# Fitting a helical minibinder to a Bacteroidota acyltransferase

An arginine in a loop of the target, an acyltransferase from Bacteroidota, meets two helices of a 91-residue minibinder: one through its backbone, the other through its charged side chain. All structures and binding effects described here are computed, not measured.

Target sequence: MKKLIYLFFKSVGWEIIFPHEIPEKSVICFAPHTSNCDFVIGKLFSWSVGMQFSFLVKKSWFVFPLGYFFKAVGGIPIDRSKSNATVEQMIAEFEKHDRFHLVIAPEGTRSYVPAWKKGFYYIASGANVPIELAFIDYKKKQIGIGKLLYPSGNFSSDFSEIQQFYQNISPRYPEKYNPTIF

Starting binder: HILILLKIFKIFFKKMNEEFIKKLEEAIIKEKENLKKTRKEVEELEKAGPTTKAEKLQLDYKQFEAQDIQDSIKEDKEDLKKAKKIQKALA

Predicted starting complex, target first:
């Protein structure tokens, strides 16, 4: 399966960018995210490299039978009505597993936003895990994880490094993407 | 047989959407309560006049929490609007 999907990417001209070593636990920052096609390509990528990615789904979406579907594809229910914050809930989730990779699209929507949401950074910092900078570049036909970043505690410096990485990545719908993350 | 299956699927989908609407309405009510609480905490931190790096970071984090809940309410309201449109179409 892994080799078959890898060969599929190569046959359609897509390049997989995957680091030599991966951490056992991480927050995977995924941008730019401008189309539903991004999810399909991202899922194929996860299978090609043998990783299982988890992602947040609002608790209200866990109605029968959708709840079973979301759990099967790696969805983790989140409840923003609870007294403990989303960040605390995710730190606890990281503690439950020996291996755990949480994918977050910091844009929050597939539309243009003036600035990114910082939740991924607070979660990574609080759980003491690195951030993997994941991307899909439709112009270069590249998908993968291009950089590993350990939160330094200096938001300005860390976010500048993140912005520099994402600045020139070409999404499927460039008009829906703001490359200036601050 | 095919017509009976289609009628059963419509009834099932209608019930699933009704449950989704109920969950969204309940979530929005609770999220609004949580937002009020979180905003009050932000106001208290602002009134205390944070001066140290740790105090400023605590305020920044709490402001992020409030914004996160506010965004969630907005998204839930949009989902509720779509779900109610579907409910009307299935009536």
């Amino acid at each position: 399966m892994k080799k078959l999907i890898y060969l599929f990417f190569k046959s359609v001209g897509w390049e997989i960018i995957f680091p030599h070593e991966i951490p056992e636990k991480s927050v995977i920052c995924f941008a730019p995210h401008t189309s539903n096609c991004d999810f399909v390509i991202g899922k194929l990528f996860s299978w090609s490299v043998g990783m299982q990615f988890s992602f947040l789904v609002k608790k209200s979406w866990f109605v029968f039978p959708l709840g079973y579907f979301f759990k099967a594809v790696g969805g983790i229910p989140i409840d923003r009505s609870k007294s403990n914050a989303t960040v605390e809930q995710m730190i606890a989730e990281f503690e439950k597993h020996d291996r755990f990779h949480l994918v977050i699209a910091p844009e929050g929507t597939r539309s243009y936003v003036p600035a990114w949401k910082k939740g991924f950074y607070y979660i990574a910092s609080g759980a003491n895990v690195p951030i993997e900078l994941a991307f899909i570049d439709y112009k270069k036909k590249q998908i993968g994880i291009g950089k590993l970043l350990y939160p330094s505690g200096n938001f300005s410096s860390d976010f500048s490094e993140i912005q520099q990485f994402y600045q020139n990545i070409s999404p499927r719908y460039p008009e829906k993407y703001n490359p200036t993350i601050f | 047989h095919i017509l009976i299956l289609l009628k059963i699927f419509k009834i099932f989908f209608k019930k699933m959407n009704e449950e989704f609407i109920k969950k969204l309405e309940e979530a929005i009510i609770k999220e609004k309560e949580n937002l009020k609480k979180t905003r009050k905490e932000v106001e208290e931190l602002e009134k205390a006049g944070p001066t140290t790096k740790a105090e400023k970071l605590q305020l920044d984090y709490k402001q992020f929490e409030a914004q996160d809940i506010q965004d969630s309410i907005k998204e839930d309201k949009e989902d509720l609007k779509k779900a109610k449109k579907i409910q009307k179409a299935l009536a």

Binder helix 1 lies along target residues S60 to L66 and reaches the loop carrying that arginine, R80. Helix 2 faces target K58, R80, K117 and Y122. Each design mutates the incumbent, the best binder so far, and its mutations carry forward only if it takes that place.

## Design 1: L57->R, D68->N

On helix 2, L57 rests against target F155, while D68 forms a salt bridge with target R80 and a hydrogen bond with T86. Swapping in these mutations is predicted to leave a weaker binder. R57 only grazes target G153, and N68 scarcely reaches its former partners. Losing the charge pair is a plausible cause, though the mutations are not separated.

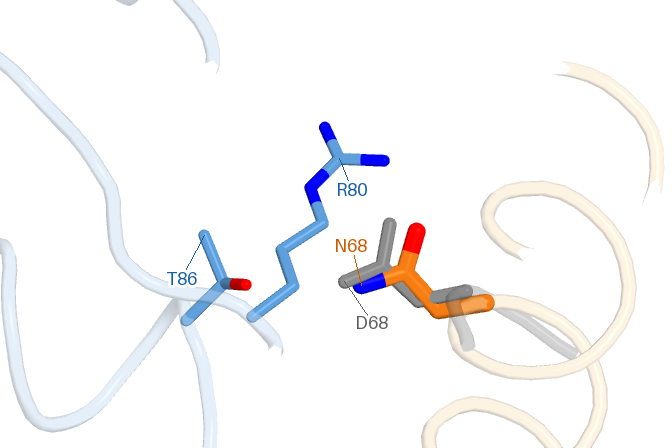
D68->N beside target R80 and T86, with the old side chain gray, the new one orange and target residues blue. Dashes in these pictures mark polar contacts in a single prediction; the description keeps to bonds found in a majority of the models.

## Design 2: Y61->F, F64->N

Binder Y61 touches target V87 and Y122; binder F64 touches target G119 and Y122. Given both mutations, predicted binding stays about level, and the incumbent stands. F61 keeps the same partners, while N64 contacts target Y122 and bonds to the K118 backbone. Binder D60 also engages both residues, so polar contacts may offset the lost ring.

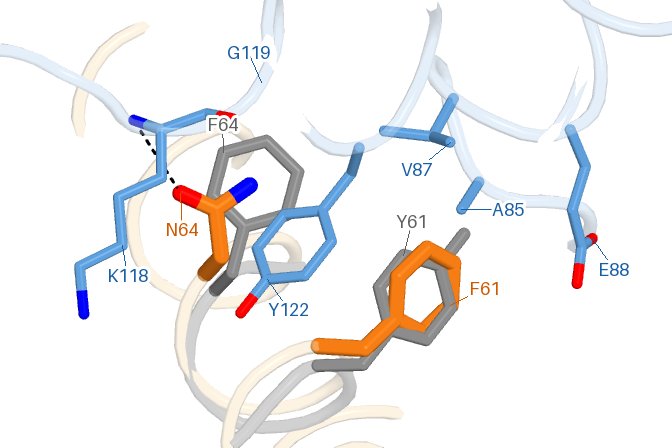
Y61->F and F64->N near target V87, K118, G119 and Y122.

## Design 3: F20->H, E75->W

F20 on helix 1 lies against target S60 and W61, and E75 on helix 2 pairs with target K58 and K117. With these mutations, the modelled complex weakens greatly. No reliable pose emerges, so contacts cannot explain the loss, although replacing an acid between two lysines with a bulky ring is probably costly.

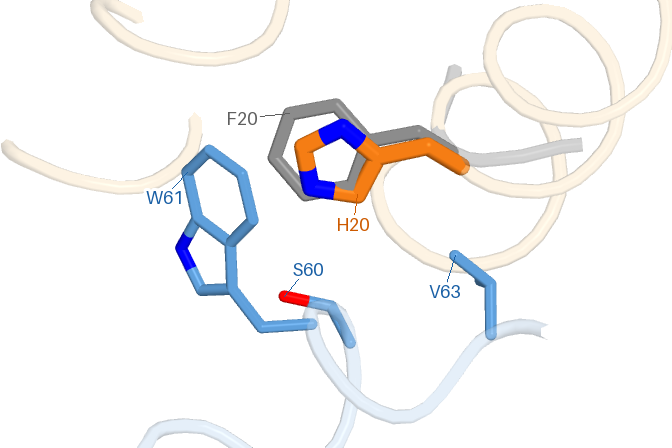
F20->H with target S60, W61 and V63.

## Design 4: E19->W

E19 on helix 1 touches target V63. In the E19->W variant, the predicted interaction is weakened. Tryptophan still meets V63, but binder M16, L24 and E31 lose their contacts with target L66, S60 and S81, respectively. The large ring may shift the whole helix.

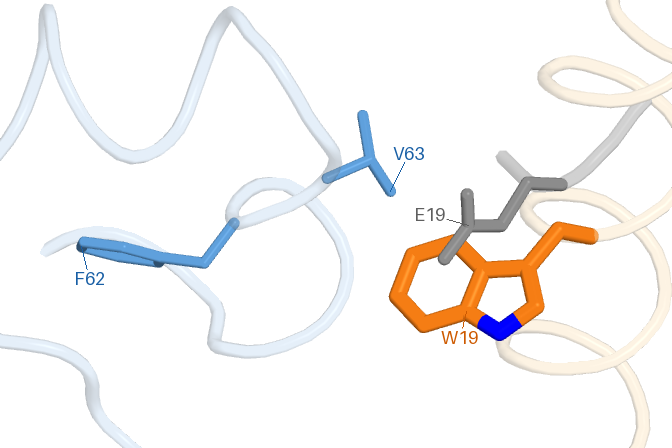
E19->W beside target F62 and V63.

## Design 5: F20->L

Binder F20, which contacts target S60 and W61, now changes alone. Swapping in leucine is predicted to give a stronger binder, which becomes the incumbent. L20 retains target W61, binder D79 gains packing and a hydrogen bond there, and the binder's K23 backbone bonds to target S60. A smaller hydrophobic side chain may let its neighbours settle closer.

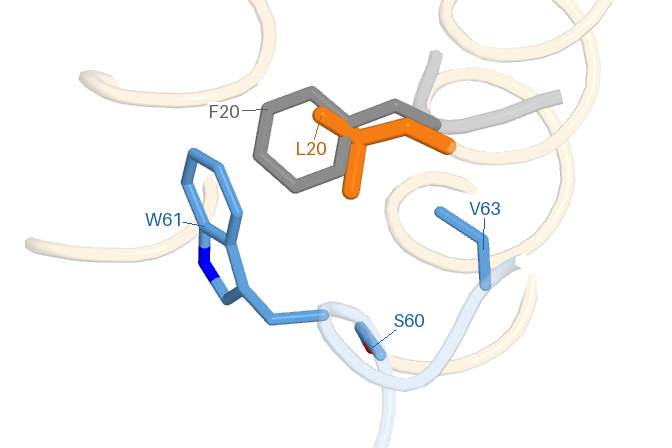
F20->L beside target S60, W61 and V63.

## Design 6: K30->Y, Y61->Q, D76->W

Binder K30 touches target S81, Y61 covers target V87 and Y122, and D76 pairs with target K58. Given these mutations, predicted binding drops steeply. There is no dependable pose to inspect. Removing a salt bridge while adding bulk could be responsible, but no single mutation can be blamed.

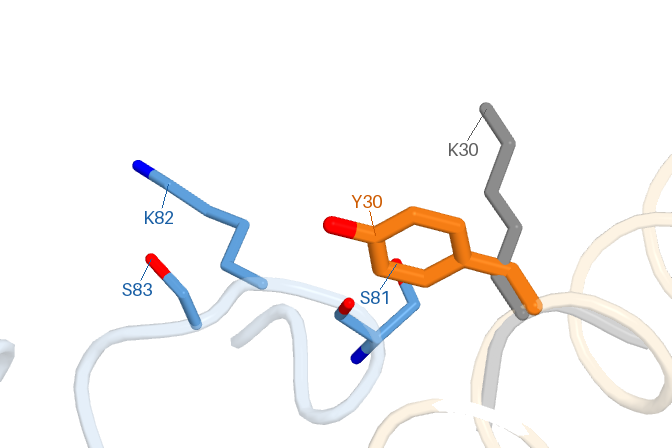
K30->Y laid onto the earlier design's pose, near target S81, K82 and S83.

## Design 7: D79->E

D79 on helix 2 touches target W61 and hydrogen-bonds to it. Owing to D79->E, the modelled complex weakens. Glutamate keeps the packing but loses the bond. Since the charge is unchanged, the extra methylene probably carries the carboxylate out of position.

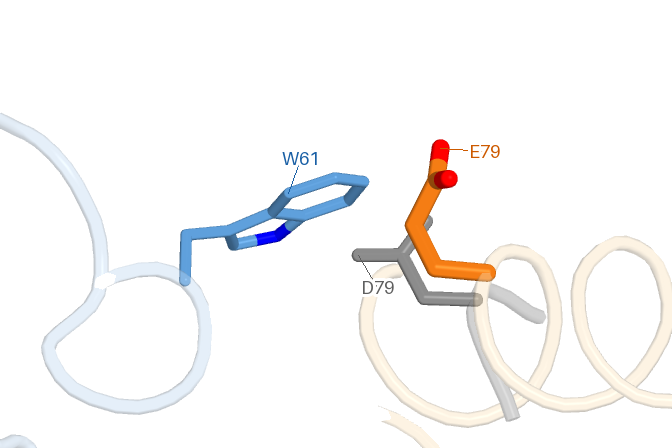
D79->E beside target W61.

## Design 8: M16->S, E19->F

On helix 1, M16 lies against target P65 and L66, and E19 against target V63. In this variant, the predicted interaction is greatly weakened. S16 trades its packing for a hydrogen bond to the target's F64 backbone, F19 stays on V63, and binder K23 loses its backbone bond to target S60. One polar contact seems poor compensation for uncovering a hydrophobic patch, and a ring at position 19 may again contribute.

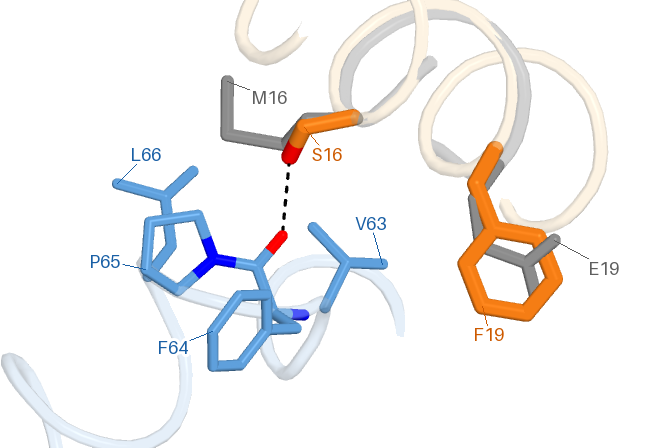
M16->S and E19->F along target V63, F64, P65 and L66.

## Design 9: K23->N, Y61->L

Binder K23 contacts target S60 and V63, while Y61 contacts target V87 and Y122. Swapping in this pair is expected to leave a stronger binder, and both mutations carry forward. N23 hydrogen-bonds to the target's S60 backbone, L61 keeps Y122, and binder M16 gains target V63. The short amide may suit that backbone, although leucine could equally supply the gain.

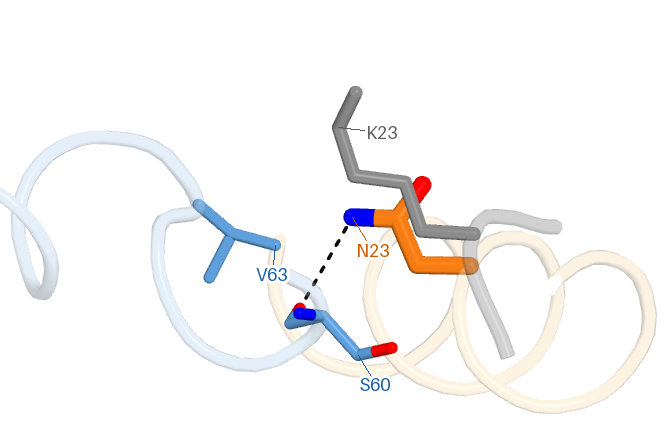
K23->N beside target S60 and V63.

## Design 10: L57->M, D68->Q

Binder L57 now merely brushes target Y122, whereas D68 still holds target R80 and T86. Given these mutations, computed binding drops. M57 remains peripheral, and Q68 loses both the salt bridge and the hydrogen bond. Together with design 1, this suggests that a neutral amide cannot stand in for the acid.

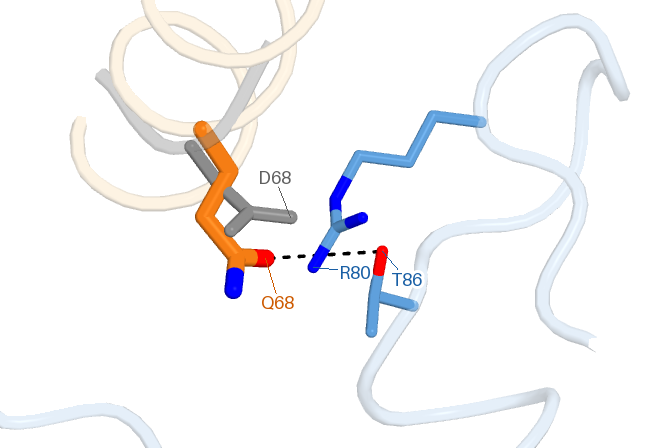
D68->Q beside target R80 and T86.

## Design 11: L24->N

L24 on helix 1 rests on target S60. Owing to L24->N, the complex is predicted to weaken. N24 bonds to target K58, as does binder D79 through a salt bridge, but binder S72 loses its hydrogen bonds to that lysine and E75 its packing. The new partners apparently disrupt a better arrangement.

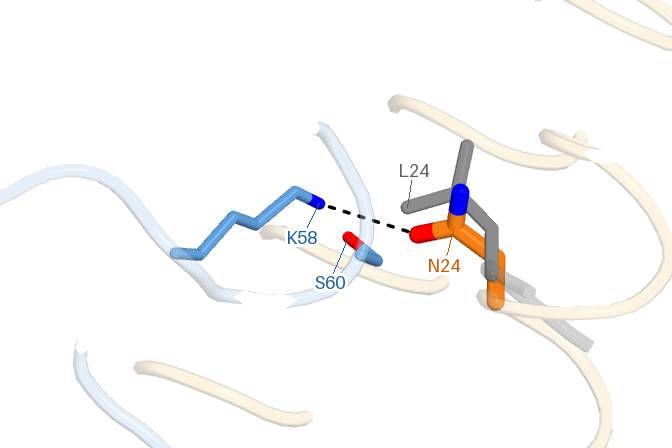
L24->N near target K58 and S60.

## Design 12: F64->Y, S72->R

Binder F64 sits against target V87, G119 and Y122; S72 bonds to target K58 and touches R80. In this variant, the modelled interaction is much weaker. Y64 bonds to the target's G119 backbone, while R72 brings positive charge close to target R80 and K117. Binder D68 loses its salt bridge to R80, making repulsion and crowding likely causes.

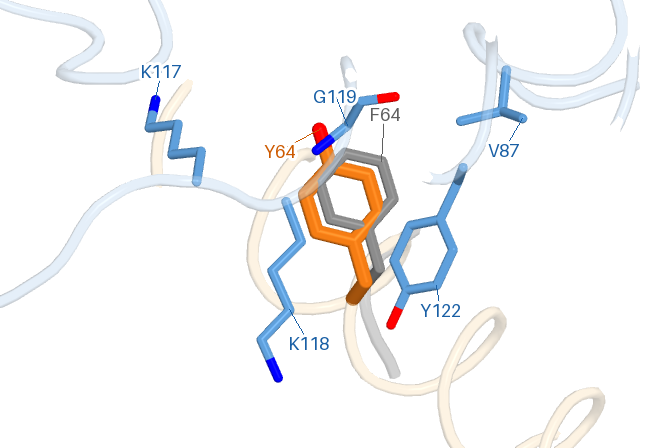
F64->Y among target V87, K118, G119 and Y122.

## Design 13: K30->G, N34->Q, E65->D

Binder K30 touches target S81, N34 bonds to the target backbone at R80 and K82, and E65 touches target A85. Swapping in all three yields a stronger predicted binder and a new incumbent. G30 hardly reaches S81, Q34 packs against S81 and K82, D65 keeps A85, and binder E31 gains target R80. The loop may fit better, but with hydrogen bonds also lost, the contacts offer no clear explanation.

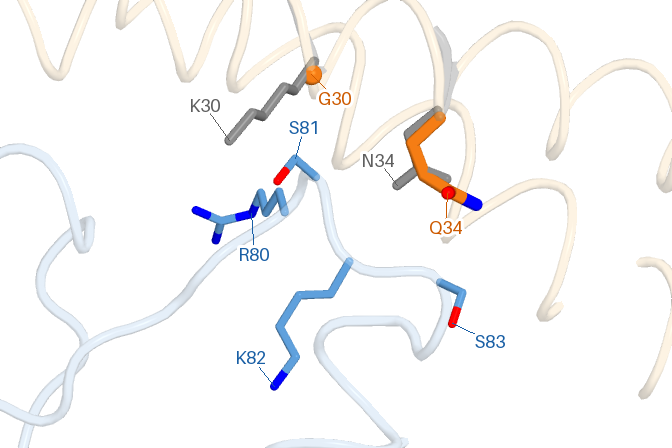
N34->Q and K30->G along target R80, S81, K82 and S83.

## Design 14: M16->V, E19->M, L24->Y

Binder M16 spans target V63, P65 and L66, while E19 touches target V63 and L24 target S60. Given these mutations, predicted binding falls. V16 only skims its patch, and M19 keeps V63. Y24 bonds to target W61, but binder L20 and D79 lose their packing there. Shorter reach at position 16 and crowding at 24 may both matter.

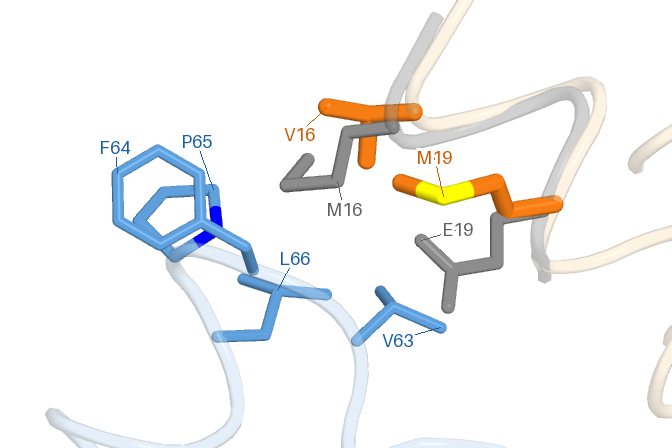
M16->V and E19->M along target V63, F64, P65 and L66.

## Design 15: F64->Y

Binder F64, still against target V87, G119 and Y122, now changes alone. With F64->Y, the modelled complex stays about as strong as before, and the incumbent remains. Tyrosine keeps the same partners, so its hydroxyl appears tolerated. This points to S72->R as the liability in design 12, although the backgrounds differ.

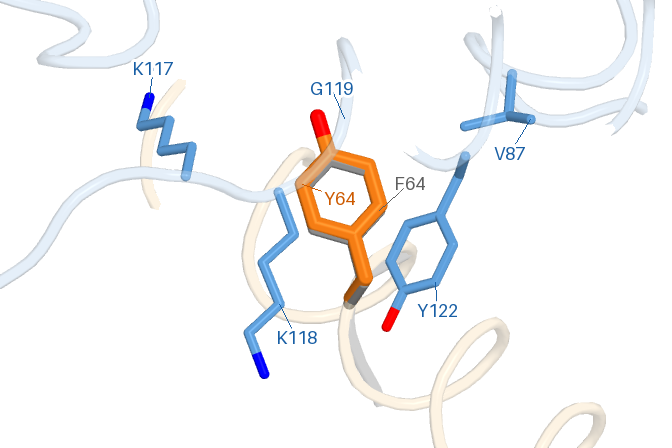
F64->Y beside target V87, G119 and Y122.

## What this target wants from a binder

Design 13 is the best overall, with far better predicted binding than the start. It carries F20->L, K23->N, K30->G, N34->Q, Y61->L and E65->D.

Final binder: HILILLKIFKIFFKKMNEELIKNLEEAIIGEKEQLKKTRKEVEELEKAGPTTKAEKLQLDLKQFDAQDIQDSIKEDKEDLKKAKKIQKALA

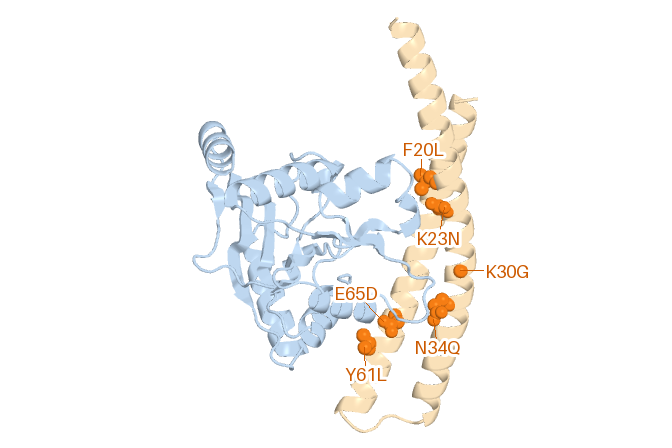
The final complex, with the target pale blue, the binder pale orange and side chains that differ from the start as orange spheres.

On binder helix 1, the predictions favor hydrophobic side chains of matching size: F12 and a long M16 over target V63 to L66, L20 against target W61, and L24 against target S60. Amides at binder positions 23 and 34 fit too, though neither is tested alone.

On helix 2, they favor acids facing the target's positive charges: D68 for R80, D71 for K117, and E75 and D76 for K58. A small, polar S72 sits among these acids, and aspartate at 79 suits target W61 better than glutamate. Binder L61 and F64 cover target V87 and Y122, a patch that tolerates some variety.

The predictions argue against neutralizing the binder's acids, adding positive charge at 72, shortening 16, or placing large rings at 19. A new hydrogen bond, as at position 24, appears to be a poor trade when it displaces established contacts.